Engineer: The target is a bacterial BFN domain-containing protein.

Target sequence: MRDMFISDIWSIVKIRHGNAVLLKPRDMDIVIPIFIGTLEMQSILLAREGMSLPRPMTHDLFLNMLNHVNLSIKRVEVFELKDDTFYARLIITGGEYTNEKPLIMDSRPSDAFAVAVRKKCPIFTASPVIEQAGIPIDFFMDTFEEDADDKNKSLLEQLEQAVAEEEYEQAAEIRDLIRKLEDDADAPDTSLQD

Starting nanobody, numbered sequentially along the chain: EVQLAESGGGLVEPGGSLRLSCAASGRTSSILEMGWGRQAPGKQRELVATIRKDGRTKYVDSVKGRFTISRDNAKNTVYLQMNSLKPEDTAVYYCNAISDSSRNGLRNSWGQGTQVTVSS

A model of the two together, with the target as the first chain:
């Protein structure tokens, strides 16, 4: 039987292995570094910093759909580390789903964190995950001290750059579609300035 | 992967001493830190002493001055010298190693544990 421990996203950092969420069980002096992709890091950081894009992100759309059908995320759980892969799940209630028999959905930890920050629901970590991947905070900070000292400035700069790149990619996609429509029909250029 | 084997546990009177040892095998070049955790009945496991590759040591307050961790780099073995033992030191003691997997970051390895009992 595995015990579950309420946990917080203590920090989000870039270290030599990549971008990591530092998941911290509340009453333990450890962190669990969980490496995530750049897009997922941006989603978590945007929600955490109260920043938004002009268009809703996938995680916003997902939560809006749940709300539309009267479902709500009660908690998220990082419950297993198997073959160096972390497994998470969303515990959802509402409608026919109760506390005793909830809807349980598989999730990557990065997606679970992105929705948990937006929903402000609790995050739990299972004891086997803590045992395998829990690292004393002081060891982590001493080992990656230079990365941690610059974390807020570097992460903010990375987020701002990624937002700019996403807006550029969206504009490029729209421009390509307009060119294709102009080849099939004589349509004027209606590109938008953002 | 890192395997850890502990030895040296036993029954000892209050005020007595024990020396635990732990031999590491497998991918030992990836080890950044070794140490000892302990788990008393009904309690969570706690790290009590650690030693890094560069020789830096750390102890929890409850064992400072009584426990000494040391390392034999040639044998990939760490030792825990436990002096002035108290009944509250009674626990299963587990060897621990933190390894750097180049693909997936840092991971813990734990031994099977060795029982230390301090009773009058």
């Amino acid at each position: 039987m595995r015990d579950m421990f309420i946990s917080d996203i203590w920090s989000i950092v870039k270290i030599r292995h990549g971008n990591a969420v530092l998941l911290k069980p509340r009453d333990m002096d450890i962190v669990i570094p969980i490496f995530i992709g750049t897009l997922e890091m941006q989603s978590i950081l945007l929600a955490r910093e109260g920043m938004s894009l002009p268009r809703p992100m996938t995680h916003d759309l997902f939560l809006n759909m749940l709300n539309h059908v009267n479902l709500s995320i009660k908690r998220v759980e990082v419950f297993e580390l198997k073959d160096d892969t972390f497994y998470a799940r969303l515990i959802i209630t509402g409608g026919e789903y109760t506390n005793e028999k909830p809807l349980i959905m598989d999730s990557r930890p990065s997606d679970a964190f992105a929705v948990a920050v937006r929903k402000k629901c609790p995050i739990f970590t299972a004891s086997p995950v803590i045992e395998q991947a829990g690292i004393p905070i002081d060891f982590f900070m001493d080992t990656f001290e230079e990365d941690a000292d610059d974390k807020n400035k570097s992460l903010l700069e990375q987020l701002e750059q990624a937002v700019a790149e996403e807006e550029y990619e969206q504009a490029a996609e729209i421009r390509d579609l307009i060119r294709k429509l102009e080849d099939d029909a004589d349509a004027p250029d209606t590109s938008l300035q953002d | 992967e890192v395997q850890l084997a502990e030895s040296g546990g036993g029954l000892v009177e209050p005020g007595g001493s024990l020396r635990l040892s732990c031999a590491a095998s497998g991918r030992t070049s990836s080890i950044l830190e070794m140490g000892w955790g302990r788990q008393a009945p009904g309690k969570q496991r706690e790290l009590v002493a650690t030693i890094r590759k560069d020789g830096r040591t750390k102890y929890v307050d409850s064992v400072k001055g009584r426990f000494t961790i040391s390392r034999d780099n040639a044998k990939n073995t760490v030792y825990l010298q436990m002096n002035s033992l108290k009944p509250e030191d009674t626990a299963v003691y587990y060897c621990n190693a933190i390894s750097d997997s180049s693909r997936n970051g840092l991971r813990n390895s734990w031994g099977q544990g060795t029982q230390v009992t301090v009773s009058s």

All structures and binding outcomes here are predictions, with no measurements behind them.

What does I98M+D100Y do to the binder?

Analyst: It is predicted to impair binding severely. In the starting design, CDR3 residue I98 rests against target F139, while D100 forms a salt bridge with target R16 and a hydrogen bond with H17. Tyrosine removes a charge suited to that patch, but the variant cannot be placed reliably, and either change could be responsible. The starting design remains the template.

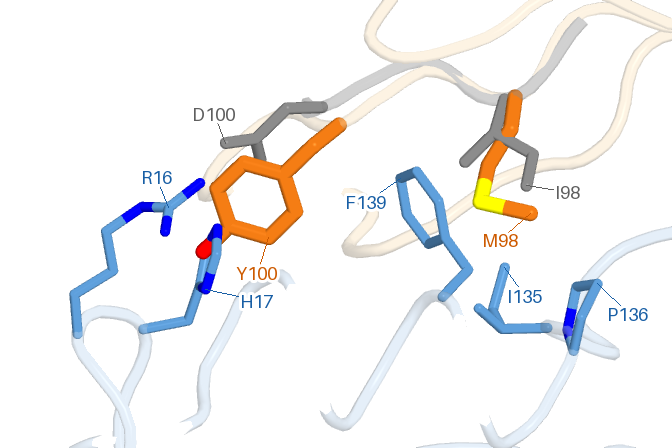
D100Y+I98M overlaid on the template pose near target R16, H17 and F139, with old side chains gray, new ones orange and target residues blue. Dashes in these pictures mark polar contacts in a single prediction; some don't hold up in repeat predictions, and the text doesn't count them.

Engineer: How about D100N+N104E+N108H?

Analyst: That is a far poorer predicted binder, with no dependable pose. In the template, N104 hydrogen-bonds to target D84, and N108 to the target backbone at E131, Q132 and G134. Glutamate might repel D84, histidine might disturb the backbone bonds, and binder position 100 again loses its charge.

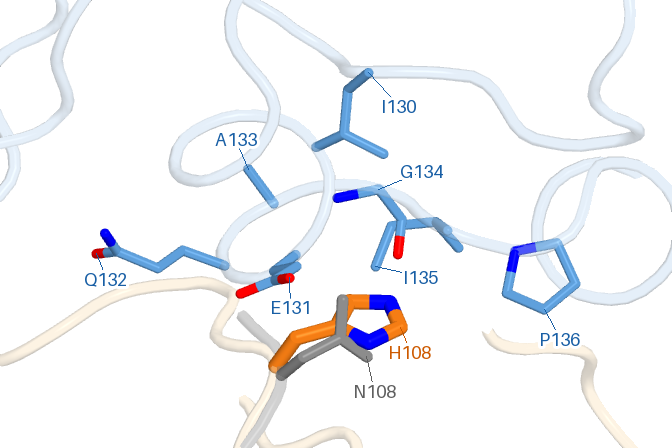
N108H overlaid on the template pose beside target residues I130 through P136.

Engineer: What happens with L32W+E33W+R52K?

Analyst: Predicted binding is impaired. All three original side chains touch target F139. In a shifted pose, W32 instead meets target I15, R16 and T143, and W33 meets I135, F140 and T143. K52 still touches target D142 but lacks arginine's salt bridge. The bulky rings may displace the binder, whose I98 also leaves F139.

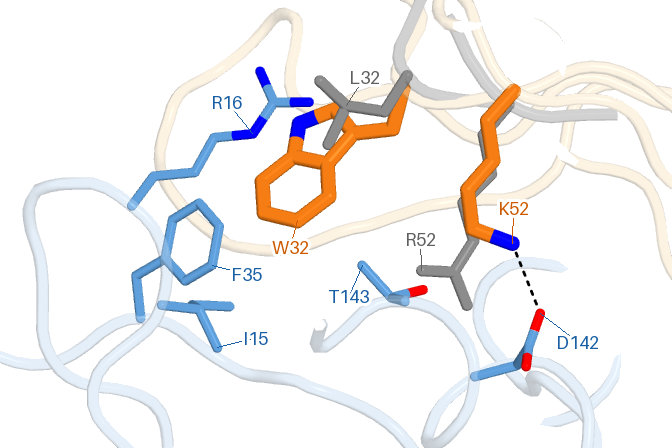
R52K+L32W near target I15, R16, D142 and T143, with the template overlaid on the new pose.

Engineer: And I98M+D100A?

Analyst: This variant is a much poorer predicted binder and has no trustworthy placement. Alanine cannot reproduce aspartate's polar bonds to target R16 and H17. Tyrosine's bulk therefore seems an incomplete explanation for the earlier result, though both variants also carry I98M.

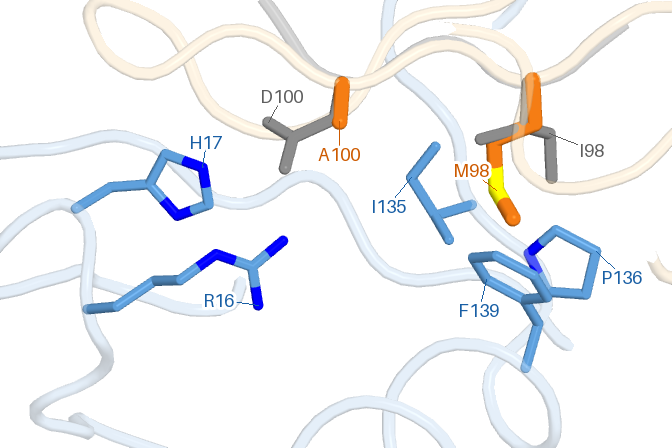
D100A+I98M overlaid on the template pose near target R16, H17 and F139.

Engineer: What comes of L32H+K58R+D100R?

Analyst: A large drop in predicted binding, with the pose left uncertain. Histidine makes the binder's contact with target F139 more polar, and R100 puts a positive charge where aspartate pairs with target R16. K58R preserves the charge that pairs with target D138, so it seems the mildest change.

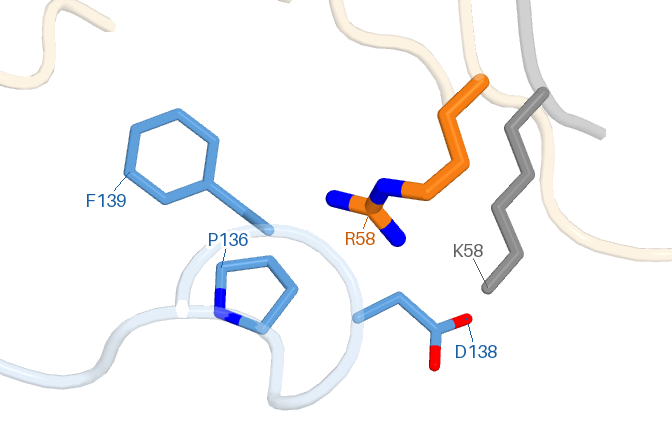
K58R with target P136, D138 and F139.

Engineer: How does L32R+E33N+N104S fare?

Analyst: It is predicted to impair binding greatly, even with binder D100 intact. Arginine may suit target F139 less than leucine does, asparagine alters another contact with that ring, and serine may fall short of target D84. Without a reliable pose, these remain guesses.

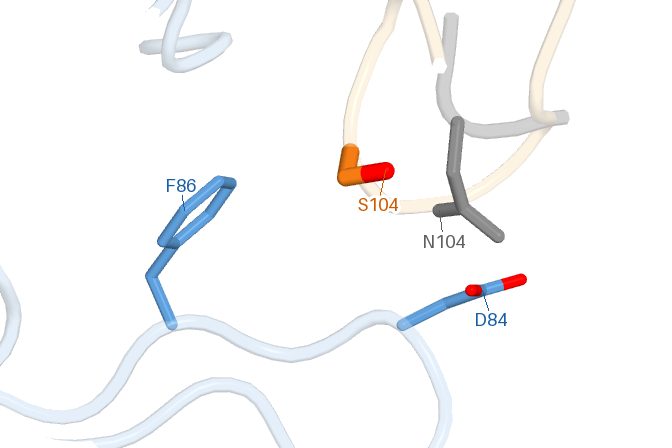
N104S with target D84 and F86.

Engineer: What about S101G+G105A?

Analyst: It is a far poorer predicted binder. Both original residues only graze target H17, with G105 also brushing F35. Afterwards, A105 lies against target D84 and G101 skims it. Despite some new contacts, the binder loses D100's salt bridge to target R16 and N108's hydrogen bond to the E131 backbone. Moving a flexible glycine plausibly reshapes CDR3.

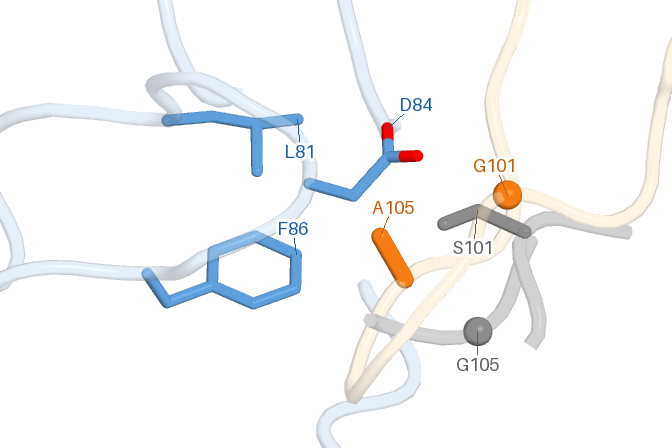
G105A+S101G near target L81, D84 and F86, with the template overlaid on the new pose.

Engineer: And E33T+I98V+D100Y?

Analyst: Predicted binding is badly impaired, and no credible pose emerges. Two binder side chains touching target F139 get shorter, and the acid facing target R16 and H17 disappears. Their effects cannot be separated.

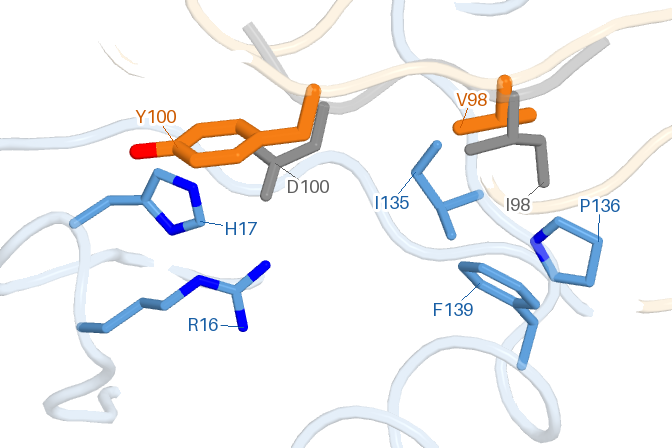
D100Y+I98V overlaid on the template pose near target R16, H17 and F139.

Engineer: What does L32A+I98V+S101D give?

Analyst: A poorer predicted binder. A32 and V98 still touch target F139, and D101, like the serine, hardly reaches target H17. The unchanged partners leave the result unexplained, although smaller side chains may bury less of the aromatic ring.

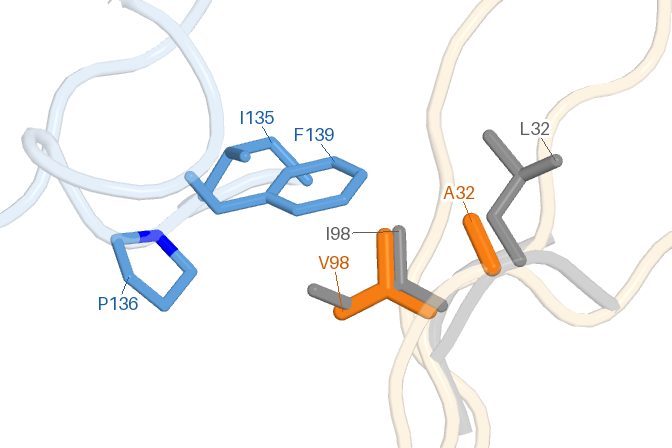
I98V+L32A with target I135, P136 and F139.

Engineer: How about D100E+N104G?

Analyst: It is predicted to improve binding and becomes the template. E100 keeps the hydrogen bond to target H17 but not the R16 salt bridge, so that bridge appears dispensable. G104 gives up asparagine's bond to target D84, but binder S101 now bonds there, while R103 touches D84 and bonds to target T85. Glycine may let the loop settle more favorably, though neither change is isolated.

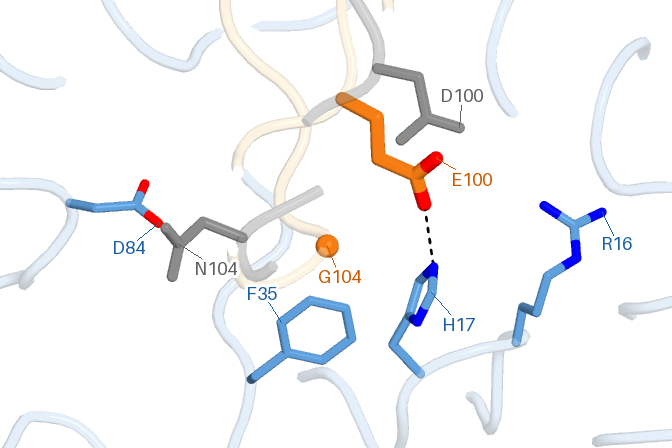
D100E+N104G with target R16, H17, F35 and D84.

Engineer: What follows from E100T+R103W?

Analyst: The variant is a much poorer predicted binder, with an unresolved pose. Threonine removes the acid that reaches target H17, and tryptophan replaces a positive side chain beside target D84 and T85. Either could spoil the polar matching along CDR3.

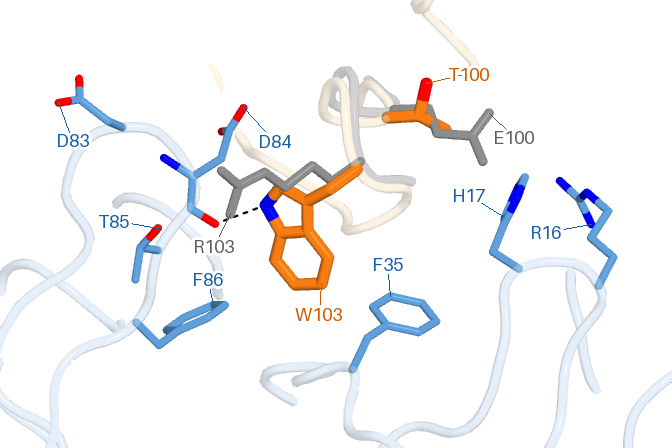
R103W+E100T with target R16, H17, D83, D84 and T85.

Engineer: And E33A+N96S+A97V?

Analyst: This is a better predicted binder, and all three changes carry forward. The pose shifts, with A33 keeping target F139 and adding T143. S96 and V97 just brush F139, where their predecessors have no steady contact. Binder L32 moves from F139 to target F144, and framework L47 meets D138 and F139, though R103 loses its bond to target T85. Removing a charge beside the hydrophobic ring may help, but the changes share the credit.

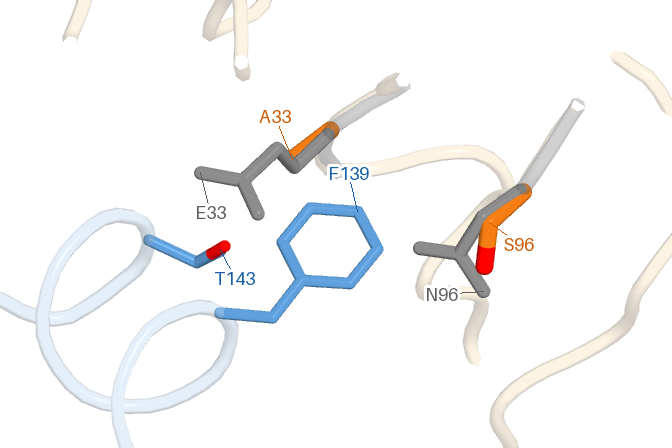
E33A+N96S near target F139 and T143, with the earlier binder overlaid on the new pose.

Engineer: What does T50S+K58N+R107Q do?

Analyst: It is predicted to impair binding. S50 retains threonine's contact with target F139 and hydrogen bond to D142. However, N58 loses salt bridges to target D142 and E145, and Q107 loses the one to D84. Removing two positive charges from an acidic surface probably outweighs binder E100's new bridge to target R16.

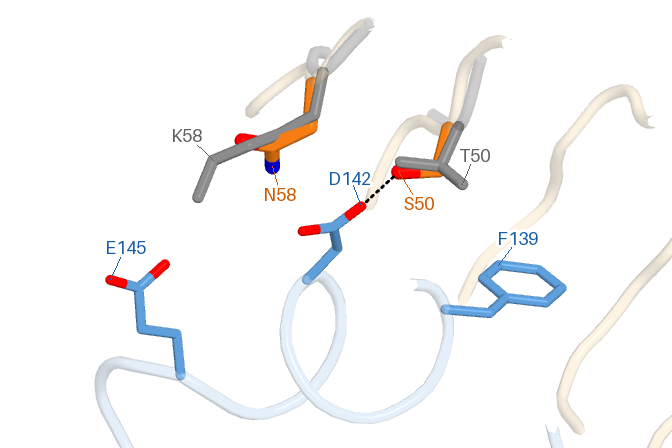
T50S+K58N with target F139, D142 and E145.

Engineer: How does I98L+R107K compare?

Analyst: Predicted binding is essentially unchanged, so the template stays. Leucine covers the same target residues as isoleucine: I135, F139 and T143. K107 has no steady contact, so the salt bridge to target D84 is either dispensable or offset, perhaps by binder L106 reaching I135.

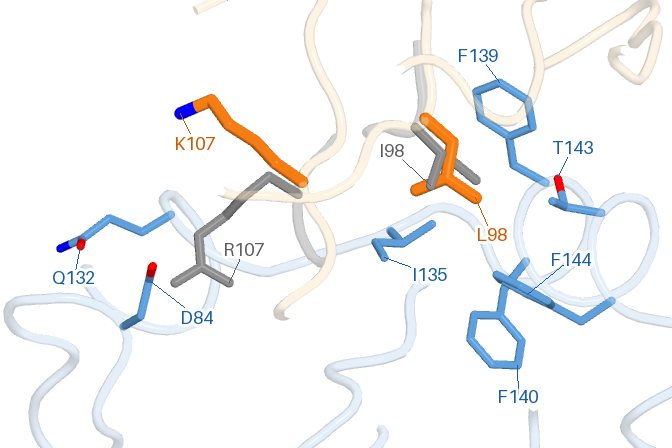
I98L+R107K with target D84, I135, F139 and T143.

Engineer: What about A33I+R103H?

Analyst: It is a far poorer predicted binder and cannot be positioned with confidence. Branched isoleucine may crowd target F139 and T143 where alanine fits. Histidine, shorter and mostly neutral, may also fail to replace arginine against target D83 and D84.

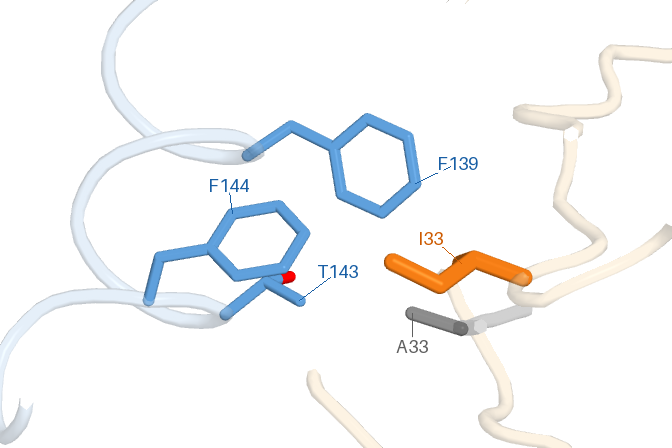
A33I with target F139, T143 and F144.

Engineer: And A33Y+G104A+L106R?

Analyst: These changes are predicted to impair binding sharply. Template L106 sits against hydrophobic target P33, F35 and F144, an unlikely home for arginine's charge. Tyrosine adds bulk near target F139, and alanine may restrict the loop's turn. No reliable pose distinguishes these possibilities.

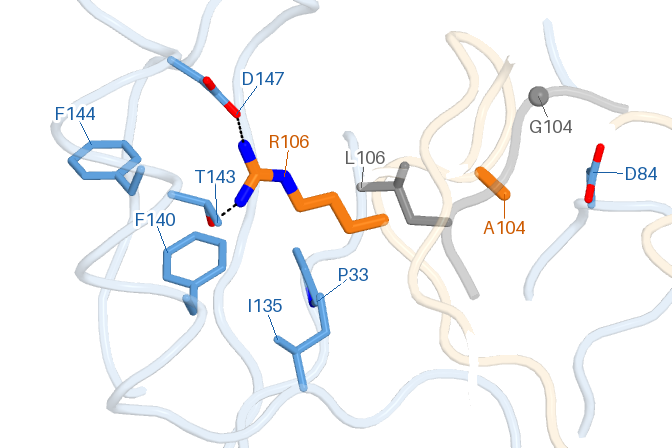
L106R+G104A with target P33, D84, F140 and F144.

Engineer: What happens with L106V+R107Y?

Analyst: The result is a poorer predicted binder. V106 keeps target F35 and F144 but trades P33 for H17, and Y107 replaces the salt bridge to target D84 with a hydrogen bond and packing. Binder T50 and R103 also lose hydrogen bonds to target D142 and D84, respectively, suggesting a looser fit.

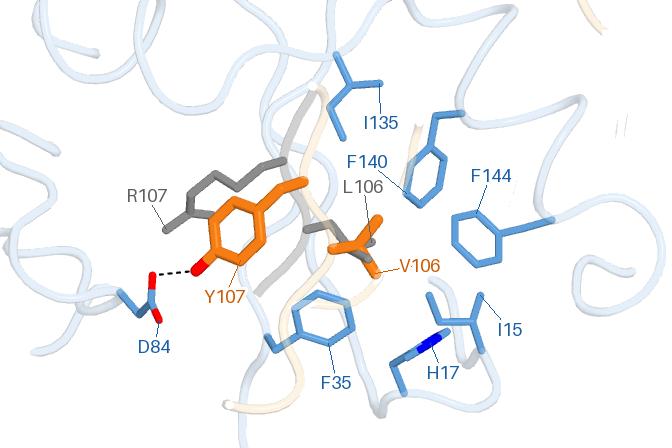
L106V+R107Y with target H17, F35, D84 and F144.

Engineer: How about S99W+S101T+R103K?

Analyst: It is predicted to improve binding and becomes the template. T101 keeps serine's hydrogen bond to target D84 and adds packing there. K103 still bonds to the target D83 backbone and touches D84, though it drops arginine's other contacts. Elsewhere, binder R56 gains a salt bridge to target E146 while K58 loses its bridge to D142. Neither S99 nor W99 has a steady target contact, so tryptophan's role is unexplained.

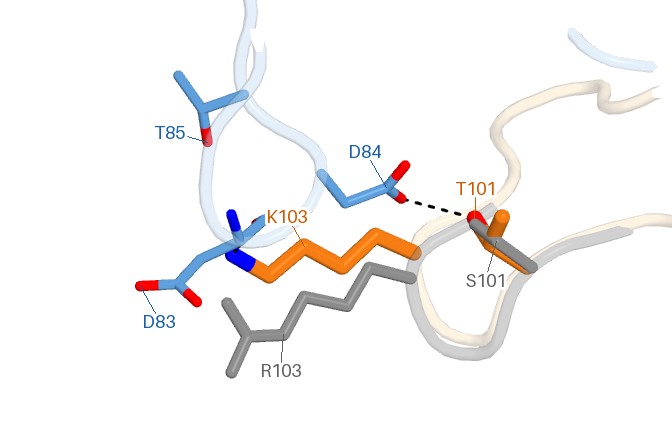
R103K+S101T with target D83, D84 and T85.

Engineer: Which design is best overall?

Analyst: The one carrying E33A+N96S+A97V+S99W+D100E+S101T+R103K+N104G, a far better predicted binder than the start, with a confidently modelled interface.

Final sequence: EVQLAESGGGLVEPGGSLRLSCAASGRTSSILAMGWGRQAPGKQRELVATIRKDGRTKYVDSVKGRFTISRDNAKNTVYLQMNSLKPEDTAVYYCSVIWETSKGGLRNSWGQGTQVTVSS

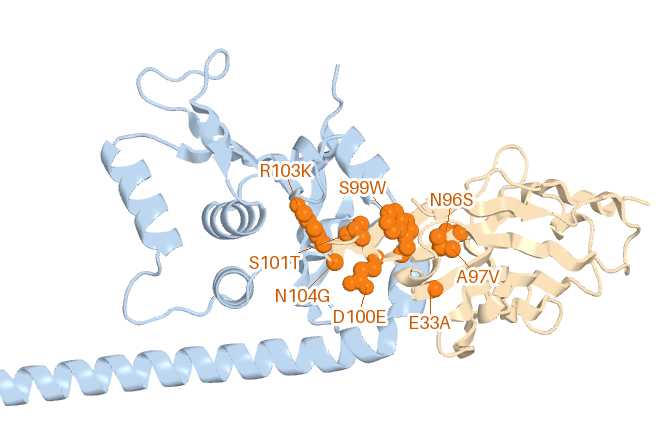
The whole final complex, with the target pale blue, the binder pale orange and side chains that differ from the start as orange spheres.

Engineer: What does this target want from a binder?

Analyst: The predictions favor a hydrophobic center with matched polar edges, although every preference is inferred from combined changes. Target I135, F139 and T143 suit isoleucine or leucine at binder position 98, with a small alanine at 33 alongside. Binder L32 and L106 cover target F144, and L106 also reaches P33 and F35.

At the edges, the predictions favor an acid at binder position 100 facing target H17. Near target D83 and D84, they favor a hydroxyl at binder position 101 and positive side chains at 103 and 107, with glycines at 104 and 105 probably shaping the loop. Binder T50, R56 and K58 complement the target's acidic D142, E146 and E145.

They argue against bulk at binder position 33, a neutral or positive residue at 100, shrinking or charging the leucines at 32 and 106, and removing the positive charges that face the target's acids.